# An antibody Fv interface with bacterial ribosomal protein uL23

The target is uL23, a protein of the bacterial large ribosomal subunit. Its binding site combines a hydrophobic patch, formed by strand and helix residues, with a neighbouring stretch rich in lysine and arginine.

Target sequence: MDARDILIRPLITERTTELMAEGKYVFVVAKAANKIEISKAVSDIFKVKVESVNTVNVLGKVKRMGRSIGKRSDYKKAIVKLAAGETIEFFEA

Starting Fv: VH: EVQLQQSGVELVRAGSSVKMSCKASGYTYTNYLVNWVKQRPGQGLEWIGYNFFRNGFTAYNEKFKGKTTLTVDKSSSTAYMQLRSLTSEDSAVYFCARYAIDPLLQDVTYWGQGTTLTVSS VL: DIQMTQIPSSLSASLGDRVSISCRASQDILENLNWYQQKPDGTIKLLIYFASNLRSGVPSRFSGSGSGTDYSLTISNLEQEDIATYFCQQQGIFYSTFGGGTKLEIK

Modelled complex:
């Protein structure tokens, strides 16, 4: 799987911004991507050393549509911990 | 109304370079992507790449990496695209488009009017 | 690479008709899909973002739907001003892909 197809978008919230101080960066990633592929994609794209990757499958939110119920797509997020001293330029202020 | 103003028509010789501009007017917001898009006559849209206006981070379509350089000048709210080693295949309309990084905030997305590039032999 | 397959490539319909345009992604794009209208003069405007959100100022006869890999744009009650080419787009962090476009003509 191409590294650019693995990293879909950054997940930027107040909570994930706090994680950056711990060297952790959160992405929405392709559901089919495993930790090894995600680690390699981050390393290749950003030229950084990755210490670890944790993934979480997040259920899509249920949404009422008139008299019926719809659901957004499930997604996978990845919490990527970089080696000490590494940062990702994209996220810098 | 916010608009993106692109530089005018370019007629250039094969083998040369061109640098075109895309200026935001009315409002500036640094947390947006400036995308560049190619459209050859009678054809669809082809993504070239973007700059993240806040910090100058750049992403490129691999097809265009050796062909293009994307830059931003924050003081003038202007993005630039340089095309080098021009050939007739580069004759096209080139659009810039401003997108929010958050996909749910795209209500502020705007497209420039396009810059027509004609490469003569 | 995420590929976007847009069908049909051209479409001819009558005023007042309801039409739908399909866009399929080669993998789940999590509703990160936009729809654009390109008028005959070449100008491009955003219609729908994040699969189903109508941009401010776009007529309500335009609607978007879909999830996962399959998305559609529906235009109800076609008007003369709807003569245009329509494109879908997925927008990732590092890669964006457009569908091939659908040229809409009105009889």

All structures and binding outcomes here come from computation rather than experiment. Residues are numbered sequentially along each chain, not by an antibody convention. Each candidate is made from the template, meaning the best design so far.

## The light-chain loops

Against the starting template, light-chain asparagine 32 to aspartate with asparagine 53 to tryptophan likely ties on predicted binding. Both asparagines only graze the target, whereas Asp32 forms a salt bridge with target Arg9 and Trp53 lies against target Lys63 and Met65. The added contacts bring no clear benefit, perhaps because stripping water from charged groups offsets them. The template is unchanged.

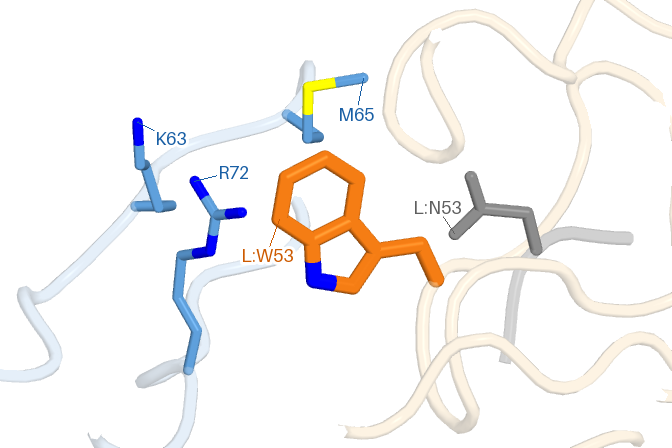
Light-chain asparagine 53 to tryptophan near target Lys63, Met65 and Arg72, with the old side chain gray, the new one orange and target residues blue. Each close-up shows one of several predicted models, with close polar atoms joined by dashes; the text follows the consensus of the predictions, so the two can differ.

The candidate with light-chain isoleucine 93 to leucine and tyrosine 95 to threonine is expected to bind more avidly than the template. Leu93 keeps the backbone hydrogen bond to target Ile8 and the packing against Pro10 and Phe27, while trading packing on Leu7, Ile8 and Arg9 for Phe90. Thr95 rests against target Arg4, which the tyrosine hardly reached. A better fit to the hydrophobic patch is plausible, but neither mutation can be credited alone. Both enter the template.

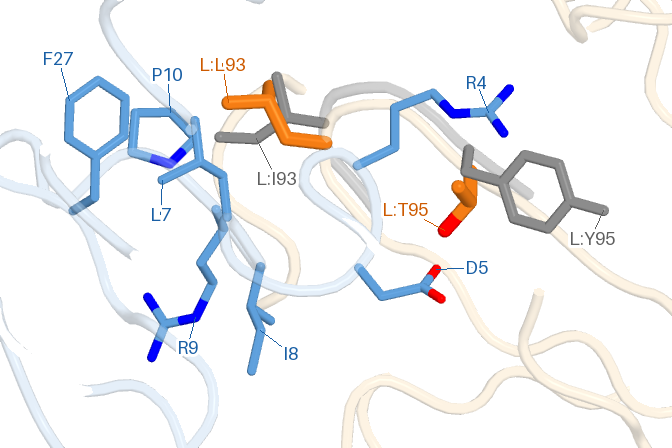
Light-chain isoleucine 93 to leucine and tyrosine 95 to threonine, with target Arg4, Ile8, Pro10 and Phe27.

Predicted binding by the light-chain asparagine 32 to glycine variant surpasses that of the template. The asparagine brushes target Ile8 and Arg9, and glycine makes no lasting contact. However, light-chain Phe50 now meets target Arg9, and light-chain Ser67 hydrogen-bonds to the backbone of target Lys71. Removing the side chain may let its neighbours settle closer. Gly32 is carried forward.

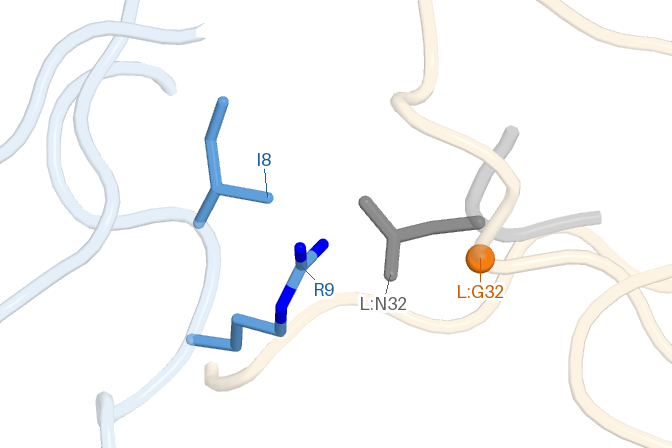
Light-chain asparagine 32 to glycine, with target Ile8 and Arg9.

## Both chains around the hydrophobic patch

Heavy-chain aspartate 102 to glycine may render the Fv less potent than the template in modelled binding. Either residue only skims target Ile12, but adjacent heavy-chain Pro103 loses target Arg9, and light-chain Phe94 loses target Leu7. Glycine may loosen CDR-H3, and Asp102 stays.

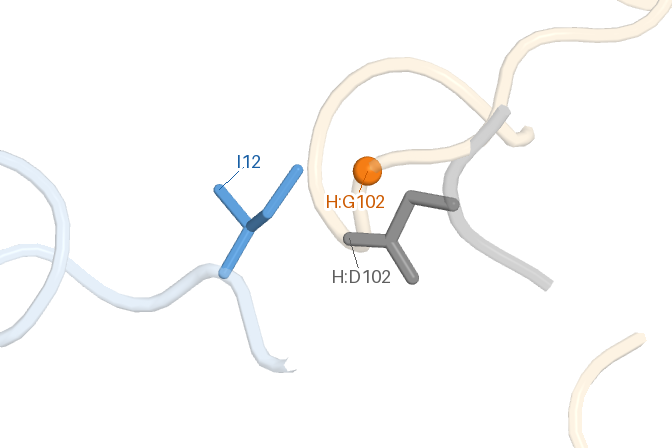
Heavy-chain aspartate 102 to glycine, with target Ile12.

Mutating light-chain glutamate 31 to isoleucine and phenylalanine 94 to tyrosine severely compromises predicted affinity. In the template, Glu31 lies against target Arg72 and hydrogen-bonds to Ser73, while Phe94 sits among target Arg4, Leu7, Ile45 and Phe46. The candidate cannot be placed reliably on the target. Isoleucine lacks hydrogen-bonding side-chain atoms and tyrosine brings a hydroxyl to a largely nonpolar site, so either could be responsible. Neither is kept.

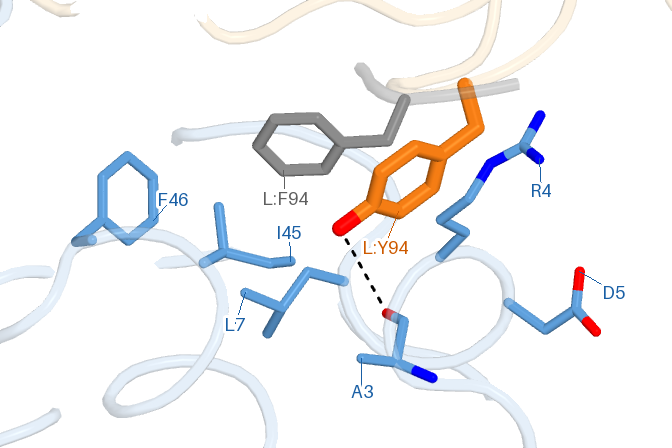
Light-chain phenylalanine 94 to tyrosine, with target Arg4, Leu7, Ile45 and Phe46.

Against the template, heavy-chain leucine 33 to valine with light-chain leucine 93 to histidine likely loses heavily on predicted binding. Both leucines touch target Phe90, and no trustworthy bound arrangement emerges without them. Shortening one and making the other polar may disrupt the patch, although this pair cannot apportion the loss. Both leucines remain.

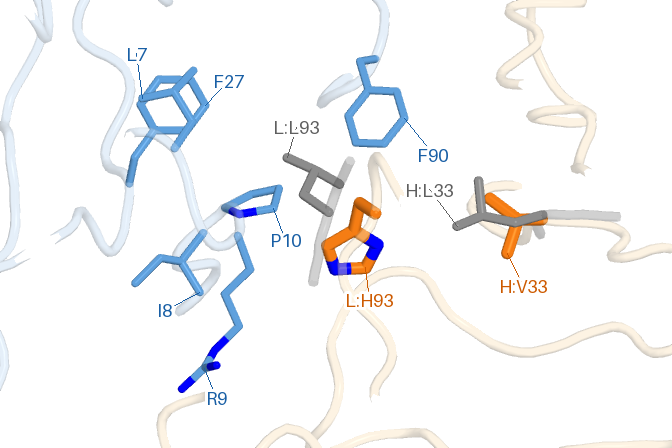
Heavy-chain leucine 33 to valine and light-chain leucine 93 to histidine, with target Pro10, Phe27 and Phe90.

The candidate with light-chain leucine 93 to glycine is expected to bind far less avidly than the template and is set aside. Its position on the target is uncertain. Glycine could in principle keep the backbone bond to target Ile8, which suggests that the leucine side chain, lying against Pro10, Phe27 and Phe90, helps hold the loop in place.

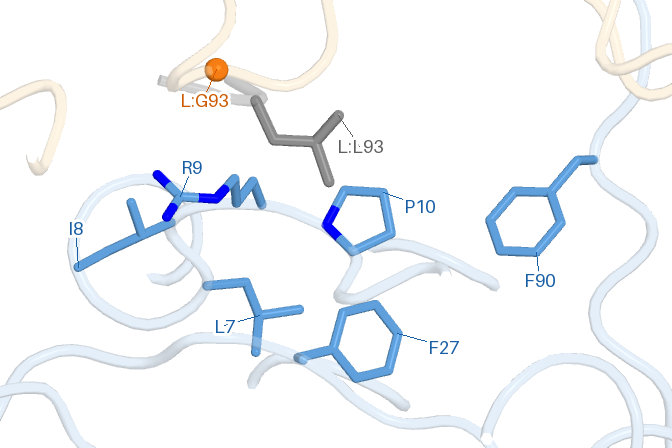
Light-chain leucine 93 to glycine, with target Ile8, Pro10, Phe27 and Phe90.

Computed binding by the heavy-chain alanine 59 to glycine variant trails that of the template. Neither residue makes a persistent target contact from this CDR-H2 position, so the contacts do not explain the loss. Ala59 is retained.

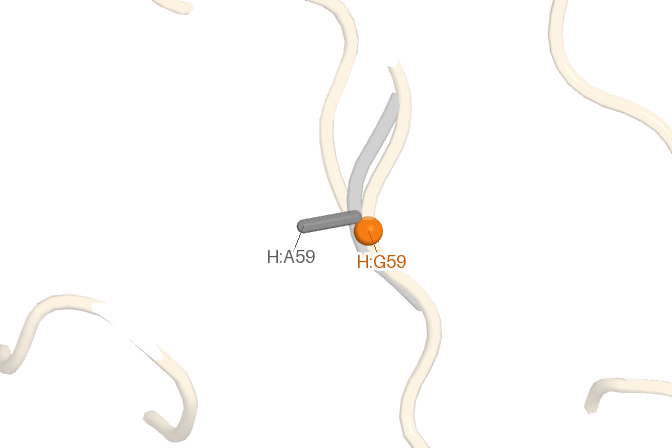
Heavy-chain alanine 59 to glycine, with the old binder laid onto the new pose and no target residue near enough to draw.

## The polar margins and the central contacts

Light-chain glutamate 31 to lysine may render the Fv far less potent than the template in modelled binding. Glutamate hydrogen-bonds to both the backbone and side chain of target Ser73, whereas lysine merely grazes Lys71 and Arg72. The Phe50 and Ser67 contacts that arrived with light-chain Gly32 also disappear. Lost hydrogen bonds and a positive charge facing a basic stretch probably both contribute. Glu31 stays.

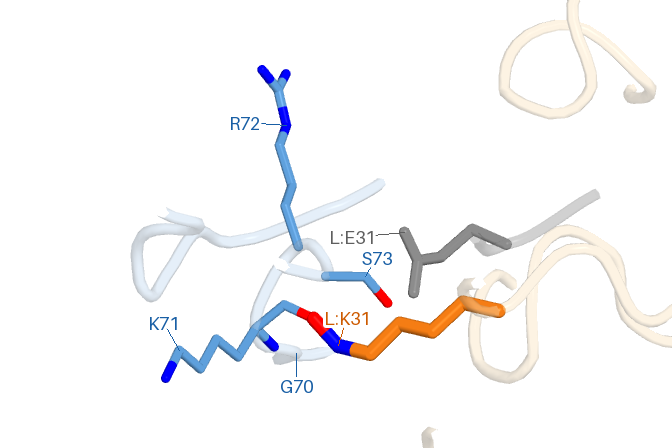
Light-chain glutamate 31 to lysine, with target Lys71, Arg72 and Ser73.

The heavy-chain asparagine 31 to tyrosine mutation compromises predicted affinity and is not adopted. This CDR-H1 residue exchanges a marginal contact with target Glu92 for packing against Ile12, and light-chain Leu93 gains target Leu7. These apparent gains leave the decline unexplained.

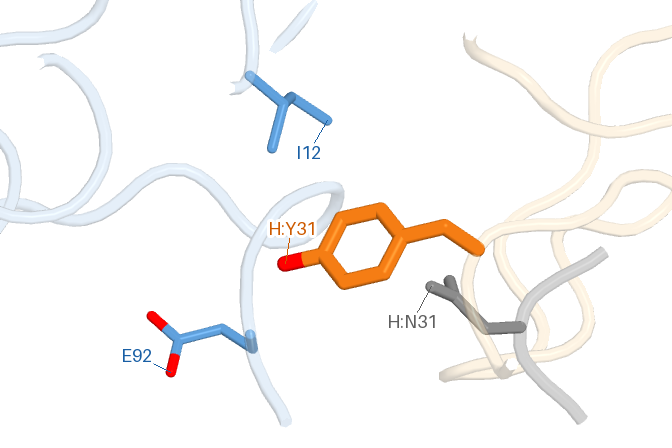
Heavy-chain asparagine 31 to tyrosine, with target Ile12 and Glu92.

Against the template, light-chain leucine 93 to asparagine likely loses by a wide margin on predicted binding. No dependable complex results. Asparagine is close to leucine in size, so its polar amide is probably a poor match for target Pro10, Phe27 and Phe90. The template stands.

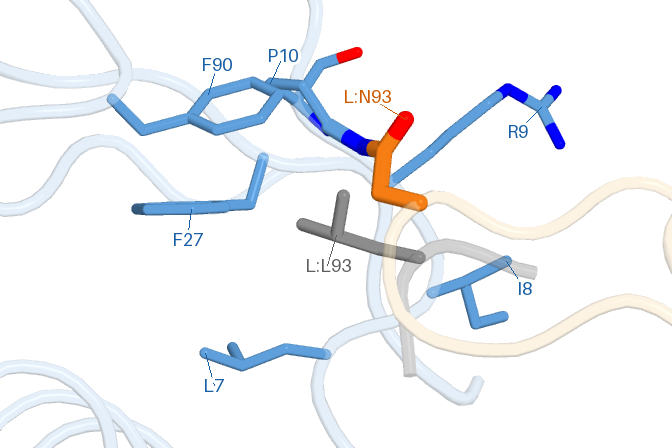
Light-chain leucine 93 to asparagine, with target Pro10, Phe27 and Phe90.

The candidate with light-chain leucine 93 to histidine alone is expected to bind far less avidly than the template. Histidine touches target Ile8, Arg9 and Pro10, but lacks the backbone bond to Ile8 and the contacts with Phe27 and Phe90. Its polar ring apparently fits poorly, and it causes a large loss even without heavy-chain Val33. Leu93 remains.

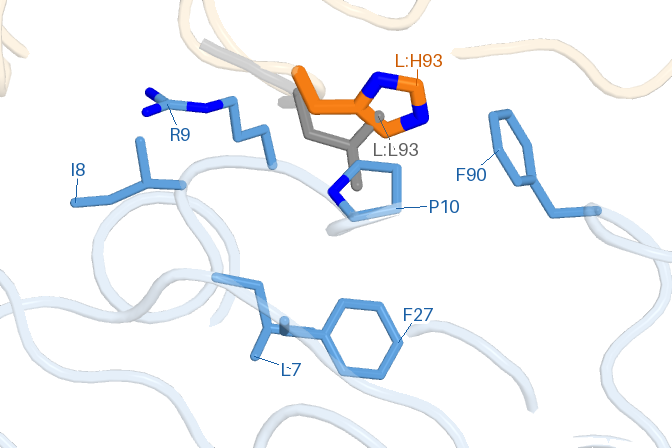
Light-chain leucine 93 to histidine, with target Ile8, Arg9, Pro10, Phe27 and Phe90.

Predicted binding by the heavy-chain phenylalanine 57 to leucine variant surpasses that of the template. Both side chains reach from CDR-H2 to target Phe46 and Phe90. New packing appears elsewhere: heavy-chain Arg54 against target Glu89, light-chain Glu31 against target Ser73, and light-chain Leu93 against target Leu7. The smaller hydrophobic residue may allow both chains to seat more closely. Leu57 joins the template.

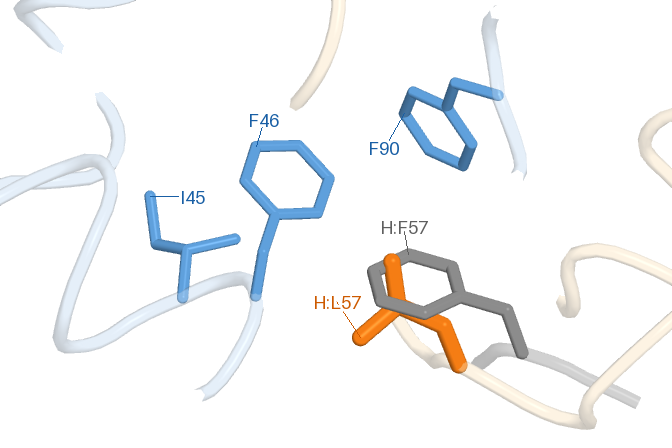
Heavy-chain phenylalanine 57 to leucine, with target Ile45, Phe46 and Phe90.

## The light-chain flank

Light-chain glycine 92 to asparagine may leave the Fv about as potent as the template in modelled binding. Both residues only brush target Ile8. Neighbouring light-chain Leu93 loses packing with target Leu7, Arg9 and Phe27, though at no evident cost. The template keeps Gly92.

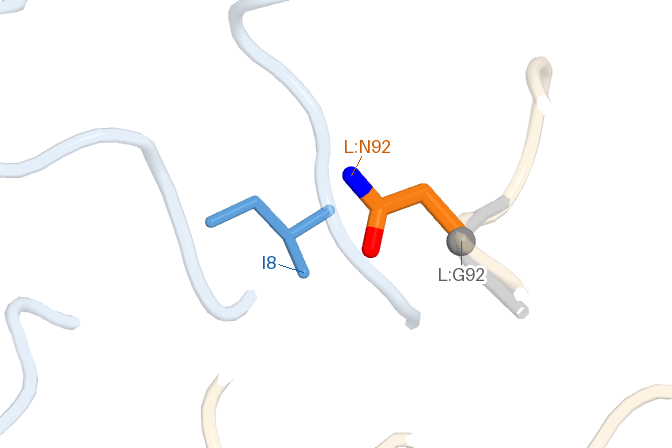
Light-chain glycine 92 to asparagine, with target Ile8.

The light-chain serine 52 to aspartate mutation leaves predicted affinity roughly unchanged. Serine scarcely reaches target Met65, while aspartate forms salt bridges with target Lys63 and Arg72. Such peripheral ion pairs compete with water, which may explain the lack of gain. Ser52 stays.

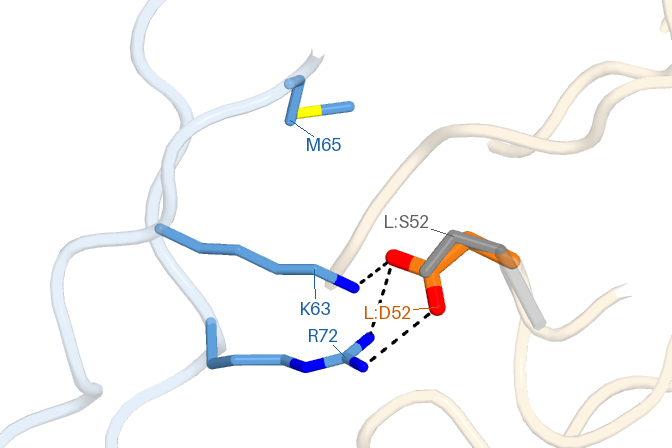
Light-chain serine 52 to aspartate, with target Lys63, Met65 and Arg72.

Against the template, light-chain leucine 30 to phenylalanine likely loses heavily on predicted binding. The residue keeps its backbone hydrogen bond to target Arg9 and its contact with Tyr75, but leaves Ile8 to pack against Arg9 and Val28. The Fv shifts, parting heavy-chain Pro103 from target Arg9 and light-chain Asp28 from target Ser73. The ring seems too bulky, and a new salt bridge from light-chain Glu31 to target Arg72 does not compensate. Leu30 is retained.

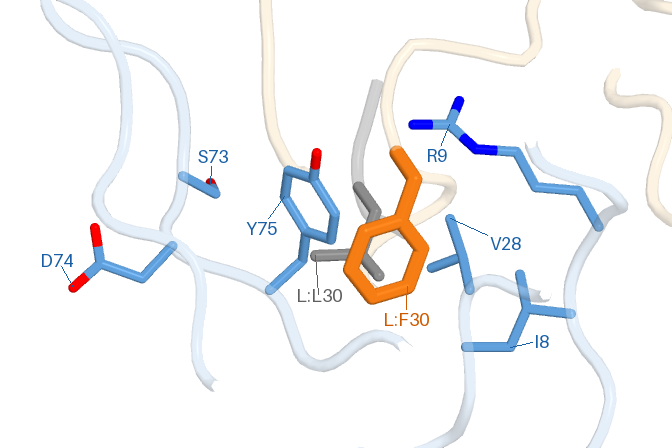
Light-chain leucine 30 to phenylalanine, with target Ile8, Arg9, Val28 and Tyr75.

The candidate with light-chain phenylalanine 50 to leucine is expected to bind less avidly than the template and is not kept. Phenylalanine lies against target Arg9 and Arg72, whereas leucine only skims Arg9. An aromatic face probably suits these arginines better, through its reach and possible cation–π attraction.

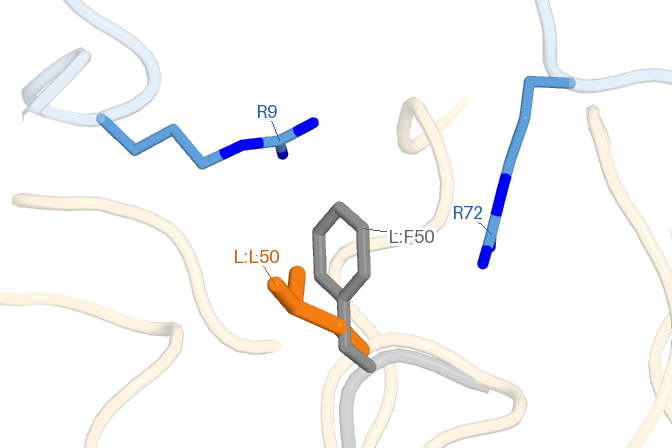
Light-chain phenylalanine 50 to leucine, with target Arg9 and Arg72.

## The interface as a whole

The best design carries light-chain Gly32, Leu93 and Thr95 together with heavy-chain Leu57. It is predicted to bind far better than the starting Fv, with moderate confidence in the modelled interface.

Final Fv: VH: EVQLQQSGVELVRAGSSVKMSCKASGYTYTNYLVNWVKQRPGQGLEWIGYNFFRNGLTAYNEKFKGKTTLTVDKSSSTAYMQLRSLTSEDSAVYFCARYAIDPLLQDVTYWGQGTTLTVSS VL: DIQMTQIPSSLSASLGDRVSISCRASQDILEGLNWYQQKPDGTIKLLIYFASNLRSGVPSRFSGSGSGTDYSLTISNLEQEDIATYFCQQQGLFTSTFGGGTKLEIK

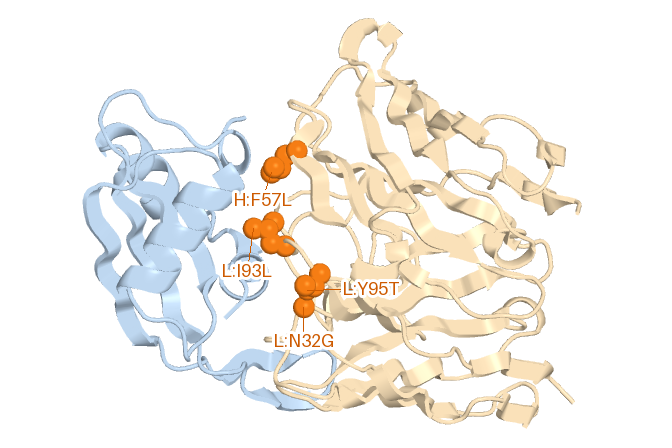
The final complex, with the target pale blue, the binder pale orange and side chains that differ from the start as orange spheres.

The predictions favor an aliphatic side chain at light-chain position 93, covering target Pro10, Phe27 and Phe90 while its backbone pairs with Ile8. Light-chain Phe94 and heavy-chain Phe52, Leu57 and Ile101 surround this anchor, with leucine preferred to phenylalanine at 57. On the basic flank, the favored light-chain residues are leucine at 30, a hydrogen-bonding glutamate at 31, glycine at 32 and an aromatic ring at 50.

The predictions disfavor glycine or polar residues at light-chain 93, positive charge at light-chain 31, large rings at light-chain 30 or heavy-chain 31, and glycine at heavy-chain 59 or 102. Added salt bridges bring no clear predicted gain, and close fit appears to matter more to this target than extra bulk or charge.